# Designing a minibinder against a methyltransferase

The target is a methyltransferase from the Terrabacteria group, possibly a single domain of it.

Target sequence: MQFDTESVFDQDYLYFYAHLTPERNQREAELVKQLLKLEPGSTVLDLACGHGRIANLLAQHGCNVTGLDITPLFLDLARESASELSVHVNYVQGDMRSLPWSNQFDAIFNLFTAYGYFDDAGNHRVLEETYRSLKPGGSLLLDLINRDFMLRQFQPSSVVKRDDNYLIDQTRFDILTGQTHTERTIIRDGQIRRMQYSVRHFTYTEIQSWLMQAGFQQVEGYGSNGDNLTLESRRMIVVAQK

Starting binder: MSEDQRNLLIYLRAIRRWAIKHGNDAIKDTAEIEQAVAKSDDFDEDTYDQIMQFINAAKYKIAAQ

The structures and binding effects described here, however plausible, are computed predictions rather than measurements.

## Helix 1 and the acidic patches

Should E3D with D49E be considered a gain-of-binding variant of the starting design? Yes, the predicted gain is large. Binder Glu49 keeps the salt bridges to target Arg234 and Arg235 and, being longer, also reaches Phe112. Binder Asp3 retains a hydrogen bond to the backbone of target Asn25. The pose shifts, and neither edit can be credited alone. Both carry forward into the reference, the best design so far, on which each round builds.

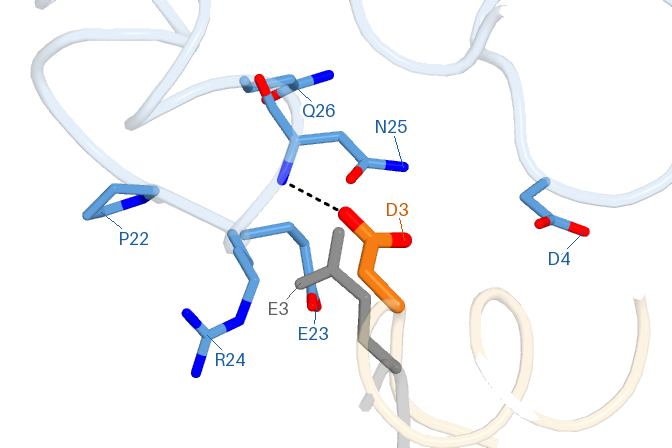
E3D near target Glu23, Arg24 and Asn25, with the old side chain gray, the new one orange and target residues blue. Each close-up shows one of several predicted models, with close polar atoms joined by dashes; only those that persist from model to model count as bonds in the text.

Does the D3Q, E49W variant bind more tightly than the reference? No, it is predicted to bind far less tightly. Binder Gln3 only grazes the target, while Trp49 lies against target Phe112, Thr113 and Arg235 without salt bridges. Added bulk seems a poor substitute for the lost polar contacts, and the reference stays.

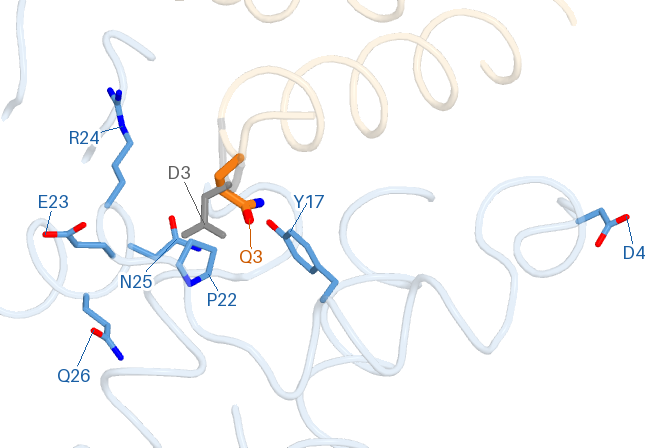
D3Q near target Tyr17, Pro22 and Asn25.

True or false: combining D4M, I15R, E49K and I55M strengthens binding. False; predicted binding is much weaker. No reliable pose emerges, so the new contacts are unknown. In the reference, binder Asp4 and Glu49 pair with target arginines, while Ile15 and Ile55 touch target Phe74. Removing acids and adding positive charges plausibly suits neither surface.

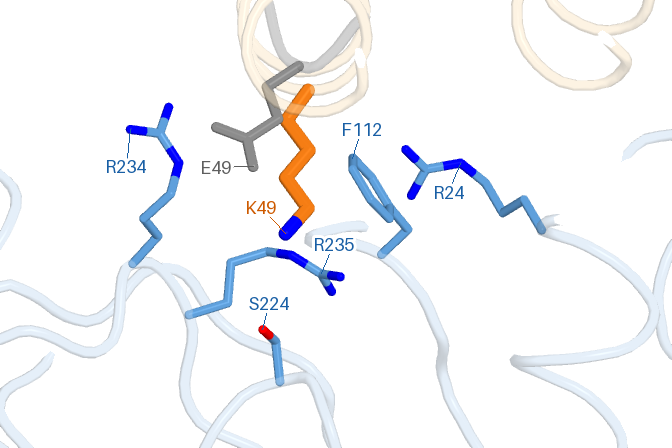
E49K laid onto the reference pose, near target Arg234 and Arg235.

Rank Y11W, D29N, E32D and Q53H together against the reference: which binds more strongly? The reference, by a wide predicted margin. Binder Asn29 gives up salt bridges to target Arg188 and Arg193, although Asp32 pairs with both. Binder Trp11 and His53 add hydrogen bonds to target His51 and Tyr117, respectively. These mixed changes do not explain so large a drop.

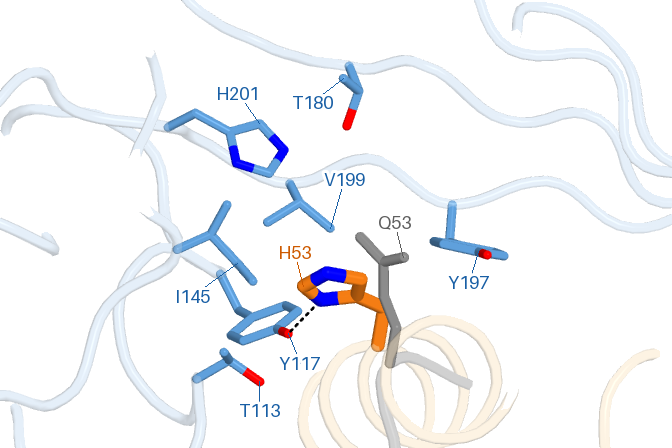
Q53H near target Thr113, Tyr117, Tyr197 and Val199.

Is I10T with A36L a gain-of-binding variant? No, the computed loss is large. Binder Thr10 still touches target His51, while position 36 moves from target Arg162 to Leu167. The smaller, polar threonine may cover the histidine less well, but either edit could be responsible.

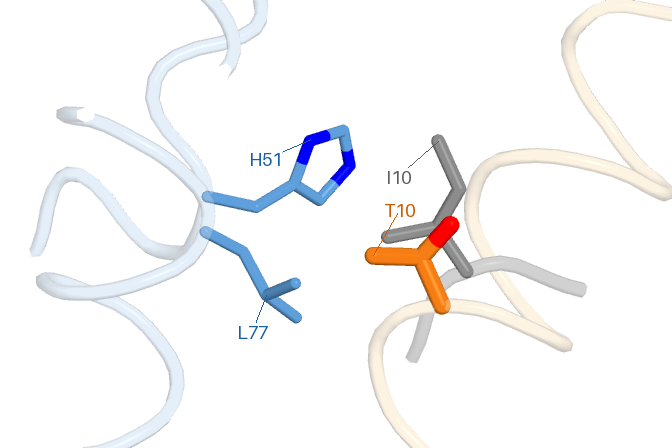
I10T near target His51 and Leu77.

## Helices 2 and 3 and the aromatic surface

Does the E49V, I55V, N56W, A57R variant bind more tightly than the reference? No, it is modelled to bind less tightly. Binder Val49 meets target Phe112 and Ile145 but cannot pair with the arginines, a likely cost. Binder Val55, Trp56 and Arg57 keep much the same neighbours as before.

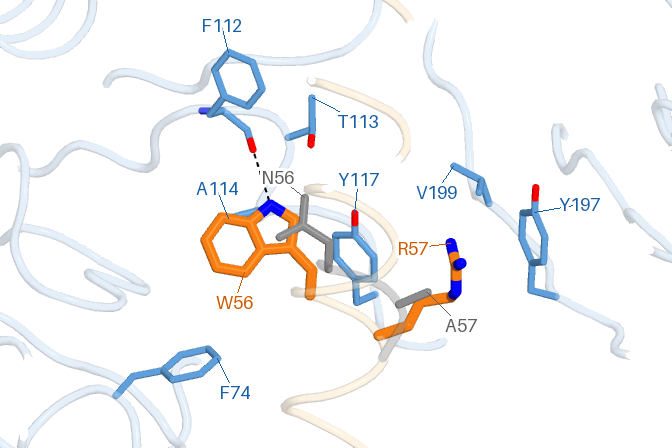
N56W and A57R near target Phe112, Tyr117 and Tyr197.

True or false: combining D3E, N24D, T30S and Q53E strengthens binding. False; predicted binding falls sharply. Binder Ser30 loses target Arg184, and Glu53 loses target Val199 while bringing charge to a largely nonpolar patch. Binder Glu3 still bonds to the target backbone, and position 24 has no lasting contact either way.

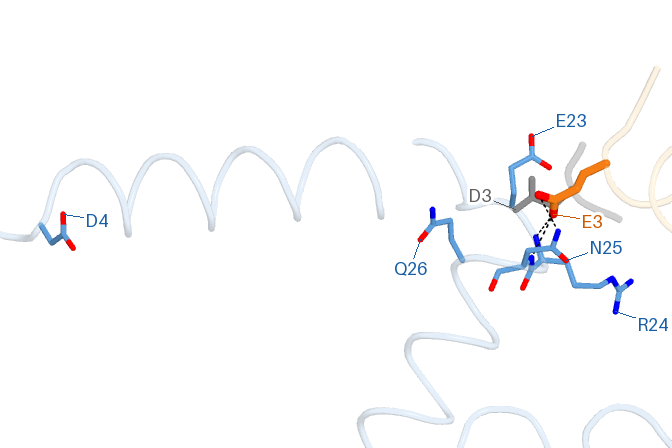
D3E near target Glu23, Arg24 and Asn25.

Which binds more strongly, the reference or the N7Q, D25W, A26V, Q53F variant? The reference is predicted to. Binder Gln7 and Phe53 gain neighbours, and Val26 settles against target Met195. However, binder Trp25 forfeits the salt bridge to target Arg193, and the pose shifts. Extra packing does not guarantee improvement.

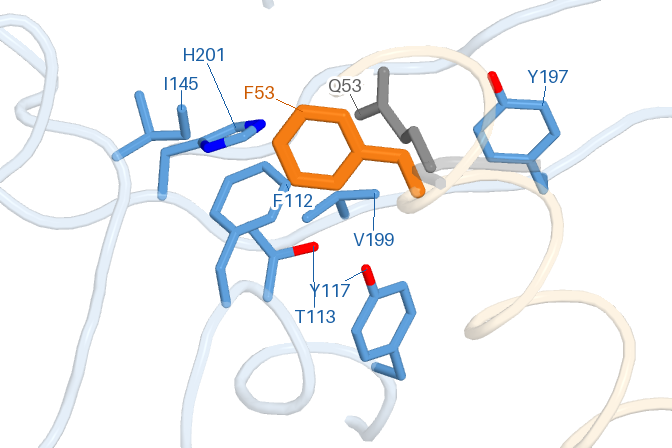
Q53F near target Thr113, Ile145, Val199 and His201.

Should K28N, I33R, E49R and Y60L together count as a gain of binding? No, they bring a large predicted loss. The variant cannot be placed reliably. Judging from the reference, binder Arg33 and Arg49 would face target arginines and may be repelled. Binder Leu60 also removes a ring that rested against target Ile70, Tyr117 and Phe118.

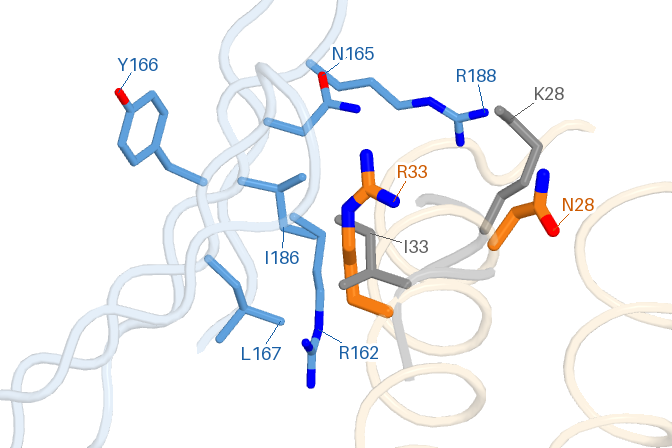
I33R and K28N near target Asn165, Leu167 and Arg188.

Does the D25Y, A57W variant bind more tightly than the reference? No, far less tightly in the prediction. Binder Tyr25 lets go of target Arg193. Binder Trp57 keeps target Tyr117 and Tyr197 and adds Gln196, but the pose shifts, perhaps to accommodate the large ring.

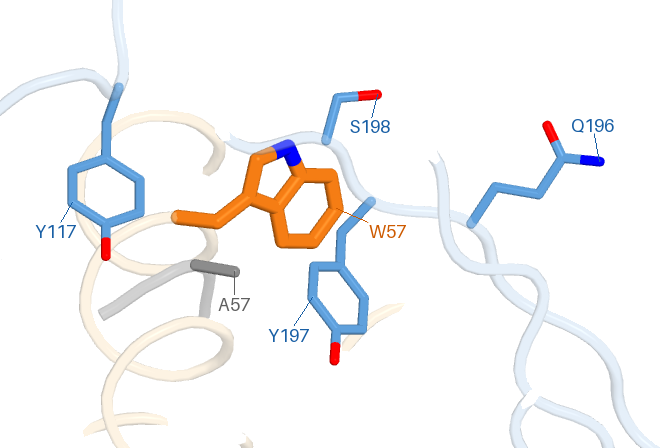
A57W near target Tyr117, Gln196 and Tyr197.

True or false: combining D25P, S40A, Q50R and K59R strengthens binding. False; computed binding is much weaker. Binder Pro25 loses the salt bridge to target Arg193, and Ala40 the hydrogen bond to target Arg162. Binder Asp29 also parts from target Arg188. These losses may outweigh binder Arg50's new pairing with target Asp169. Binder Arg59 keeps the lysine's contacts.

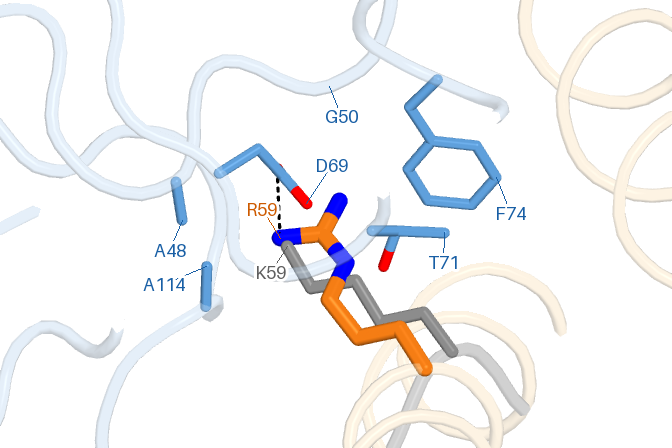
K59R near target Asp69 and Phe74.

Rank E34Y, A57N, A58F and K59R together against the reference: which binds more strongly? The variant is predicted to be stronger. Binder Phe58 reaches target Leu73 and Phe74, where alanine had no lasting contact. Binder Tyr34 replaces a salt bridge to target Arg184 with packing and a hydrogen bond, while Asn57 and Arg59 keep their predecessors' partners. The new rings plausibly help, though neither is tested alone. All four edits enter the reference.

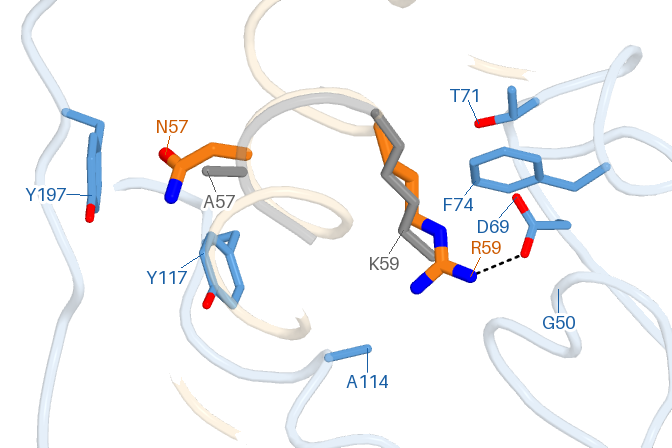
K59R and A57N near target Asp69, Phe74, Tyr117 and Tyr197.

Is the combination D3E, Y34E, N57A and R59K a gain-of-binding variant? No, the predicted loss is large. The pose shifts, and binder Glu34 loses the tyrosine's hold on target Leu167 and Arg184, while the other edited positions keep similar partners. Binder Phe58 remains, so it apparently cannot offset these reversions.

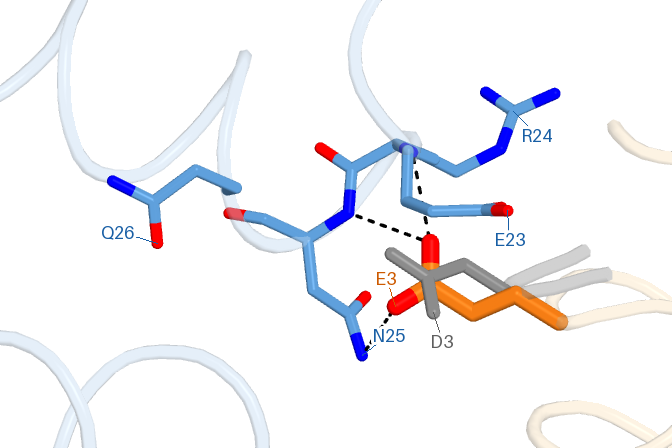
D3E beside target Glu23, Arg24, Asn25 and Gln26.

## Charged side chains on helices 2 and 3

Does the D25P, K61A variant bind more tightly than the reference? No, it is expected to bind about as tightly. Binder Pro25 touches target Arg193 without the salt bridge, and Lys61 was only brushing the target. That bridge vanishes in several weaker variants, yet looks dispensable here. The reference stays.

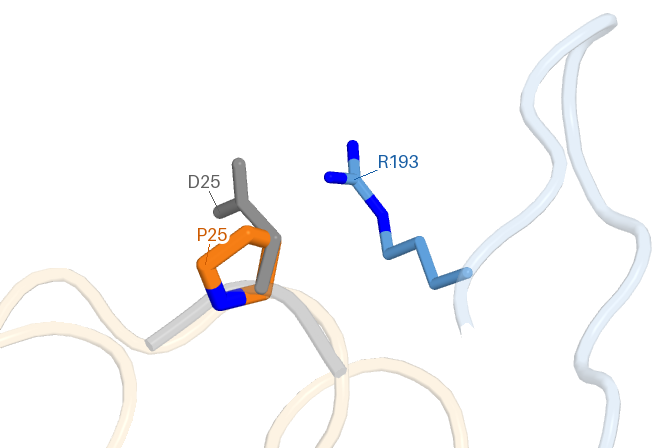
D25P beside target Arg193.

True or false: combining D25P, A36D, Q50R and I62V strengthens binding. False; predicted binding is essentially unchanged. Binder position 50 swaps a hydrogen bond to target Asp169 for bonds to Gln155 and Ser158, perhaps an even trade. Binder Pro25 again touches target Arg193, Asp36 scarcely reaches target Arg162, and Val62 makes no lasting contact. None is kept.

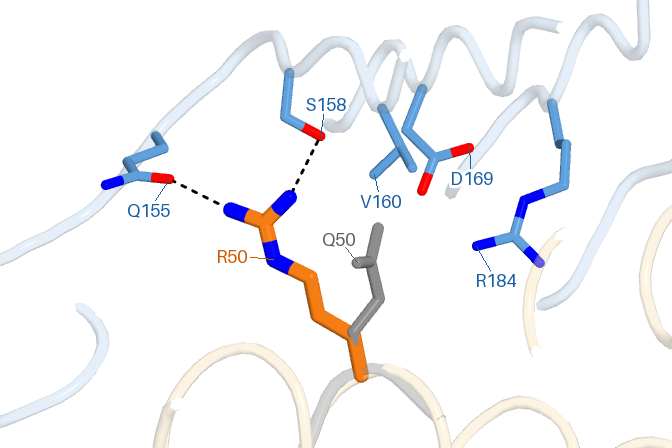
Q50R near target Gln155, Ser158 and Asp169.

Rank E32D with D46L against the reference: which binds more strongly? Neither; the predictions look equivalent. Binder Asp32 preserves the salt bridge to target Arg188. Binder Leu46 loses the one to target Arg234, perhaps tolerably because binder Glu49 also pairs there. The reference stands.

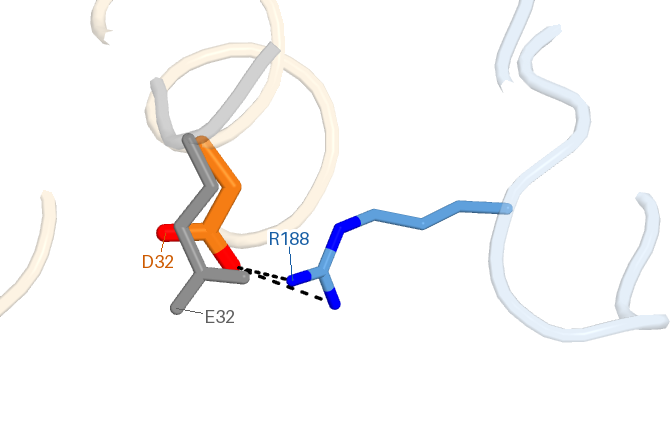
E32D beside target Arg188.

## What this target wants from a binder

The best design comes from round 12 and carries E3D, E34Y, D49E, A57N, A58F and K59R. It is predicted to bind far better than the start, with a confidently modelled interface.

Final binder: MSDDQRNLLIYLRAIRRWAIKHGNDAIKDTAEIYQAVAKSDDFDEDTYEQIMQFINNFRYKIAAQ

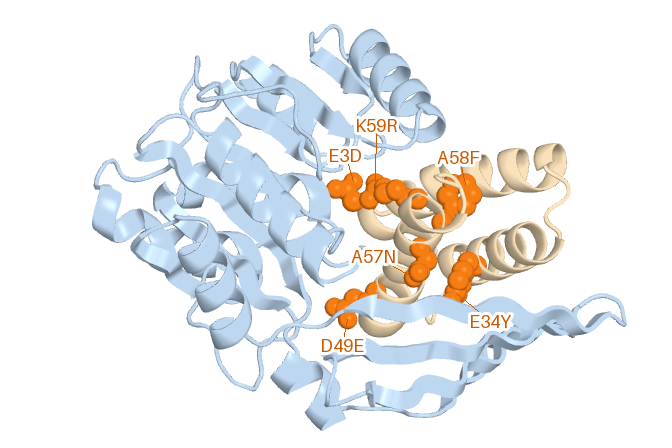
The final complex, with the target pale blue, the binder pale orange and side chains that differ from the start as orange spheres.

The predictions favor acids facing the target's arginines: binder Glu49 at target Arg234 and Arg235, Asp29 at target Arg188 and Arg193, and either acid at binder position 32. Every variant that replaces Glu49 or Asp3 fares worse, though always alongside other edits.

They also favor aromatic and hydrophobic cover. Binder Tyr11, Ile15, Ile55 and Phe58 surround target Phe74, Tyr60 meets target Tyr117 and Phe118, and Tyr34 lies against target Leu167 and Arg184. Polar contacts complete the fit, with binder Asp3 and Asn56 bonding to the target backbone and a basic residue at position 59 pairing with target Asp69.

Binder positions 25, 46, 50, 61 and 62 appear to tolerate the edits tried on the final design. The predictions argue against positive charge at binder positions 33 and 49, bulky side chains at 57 and the tested replacements of Gln53, although each caution is inferred from grouped edits.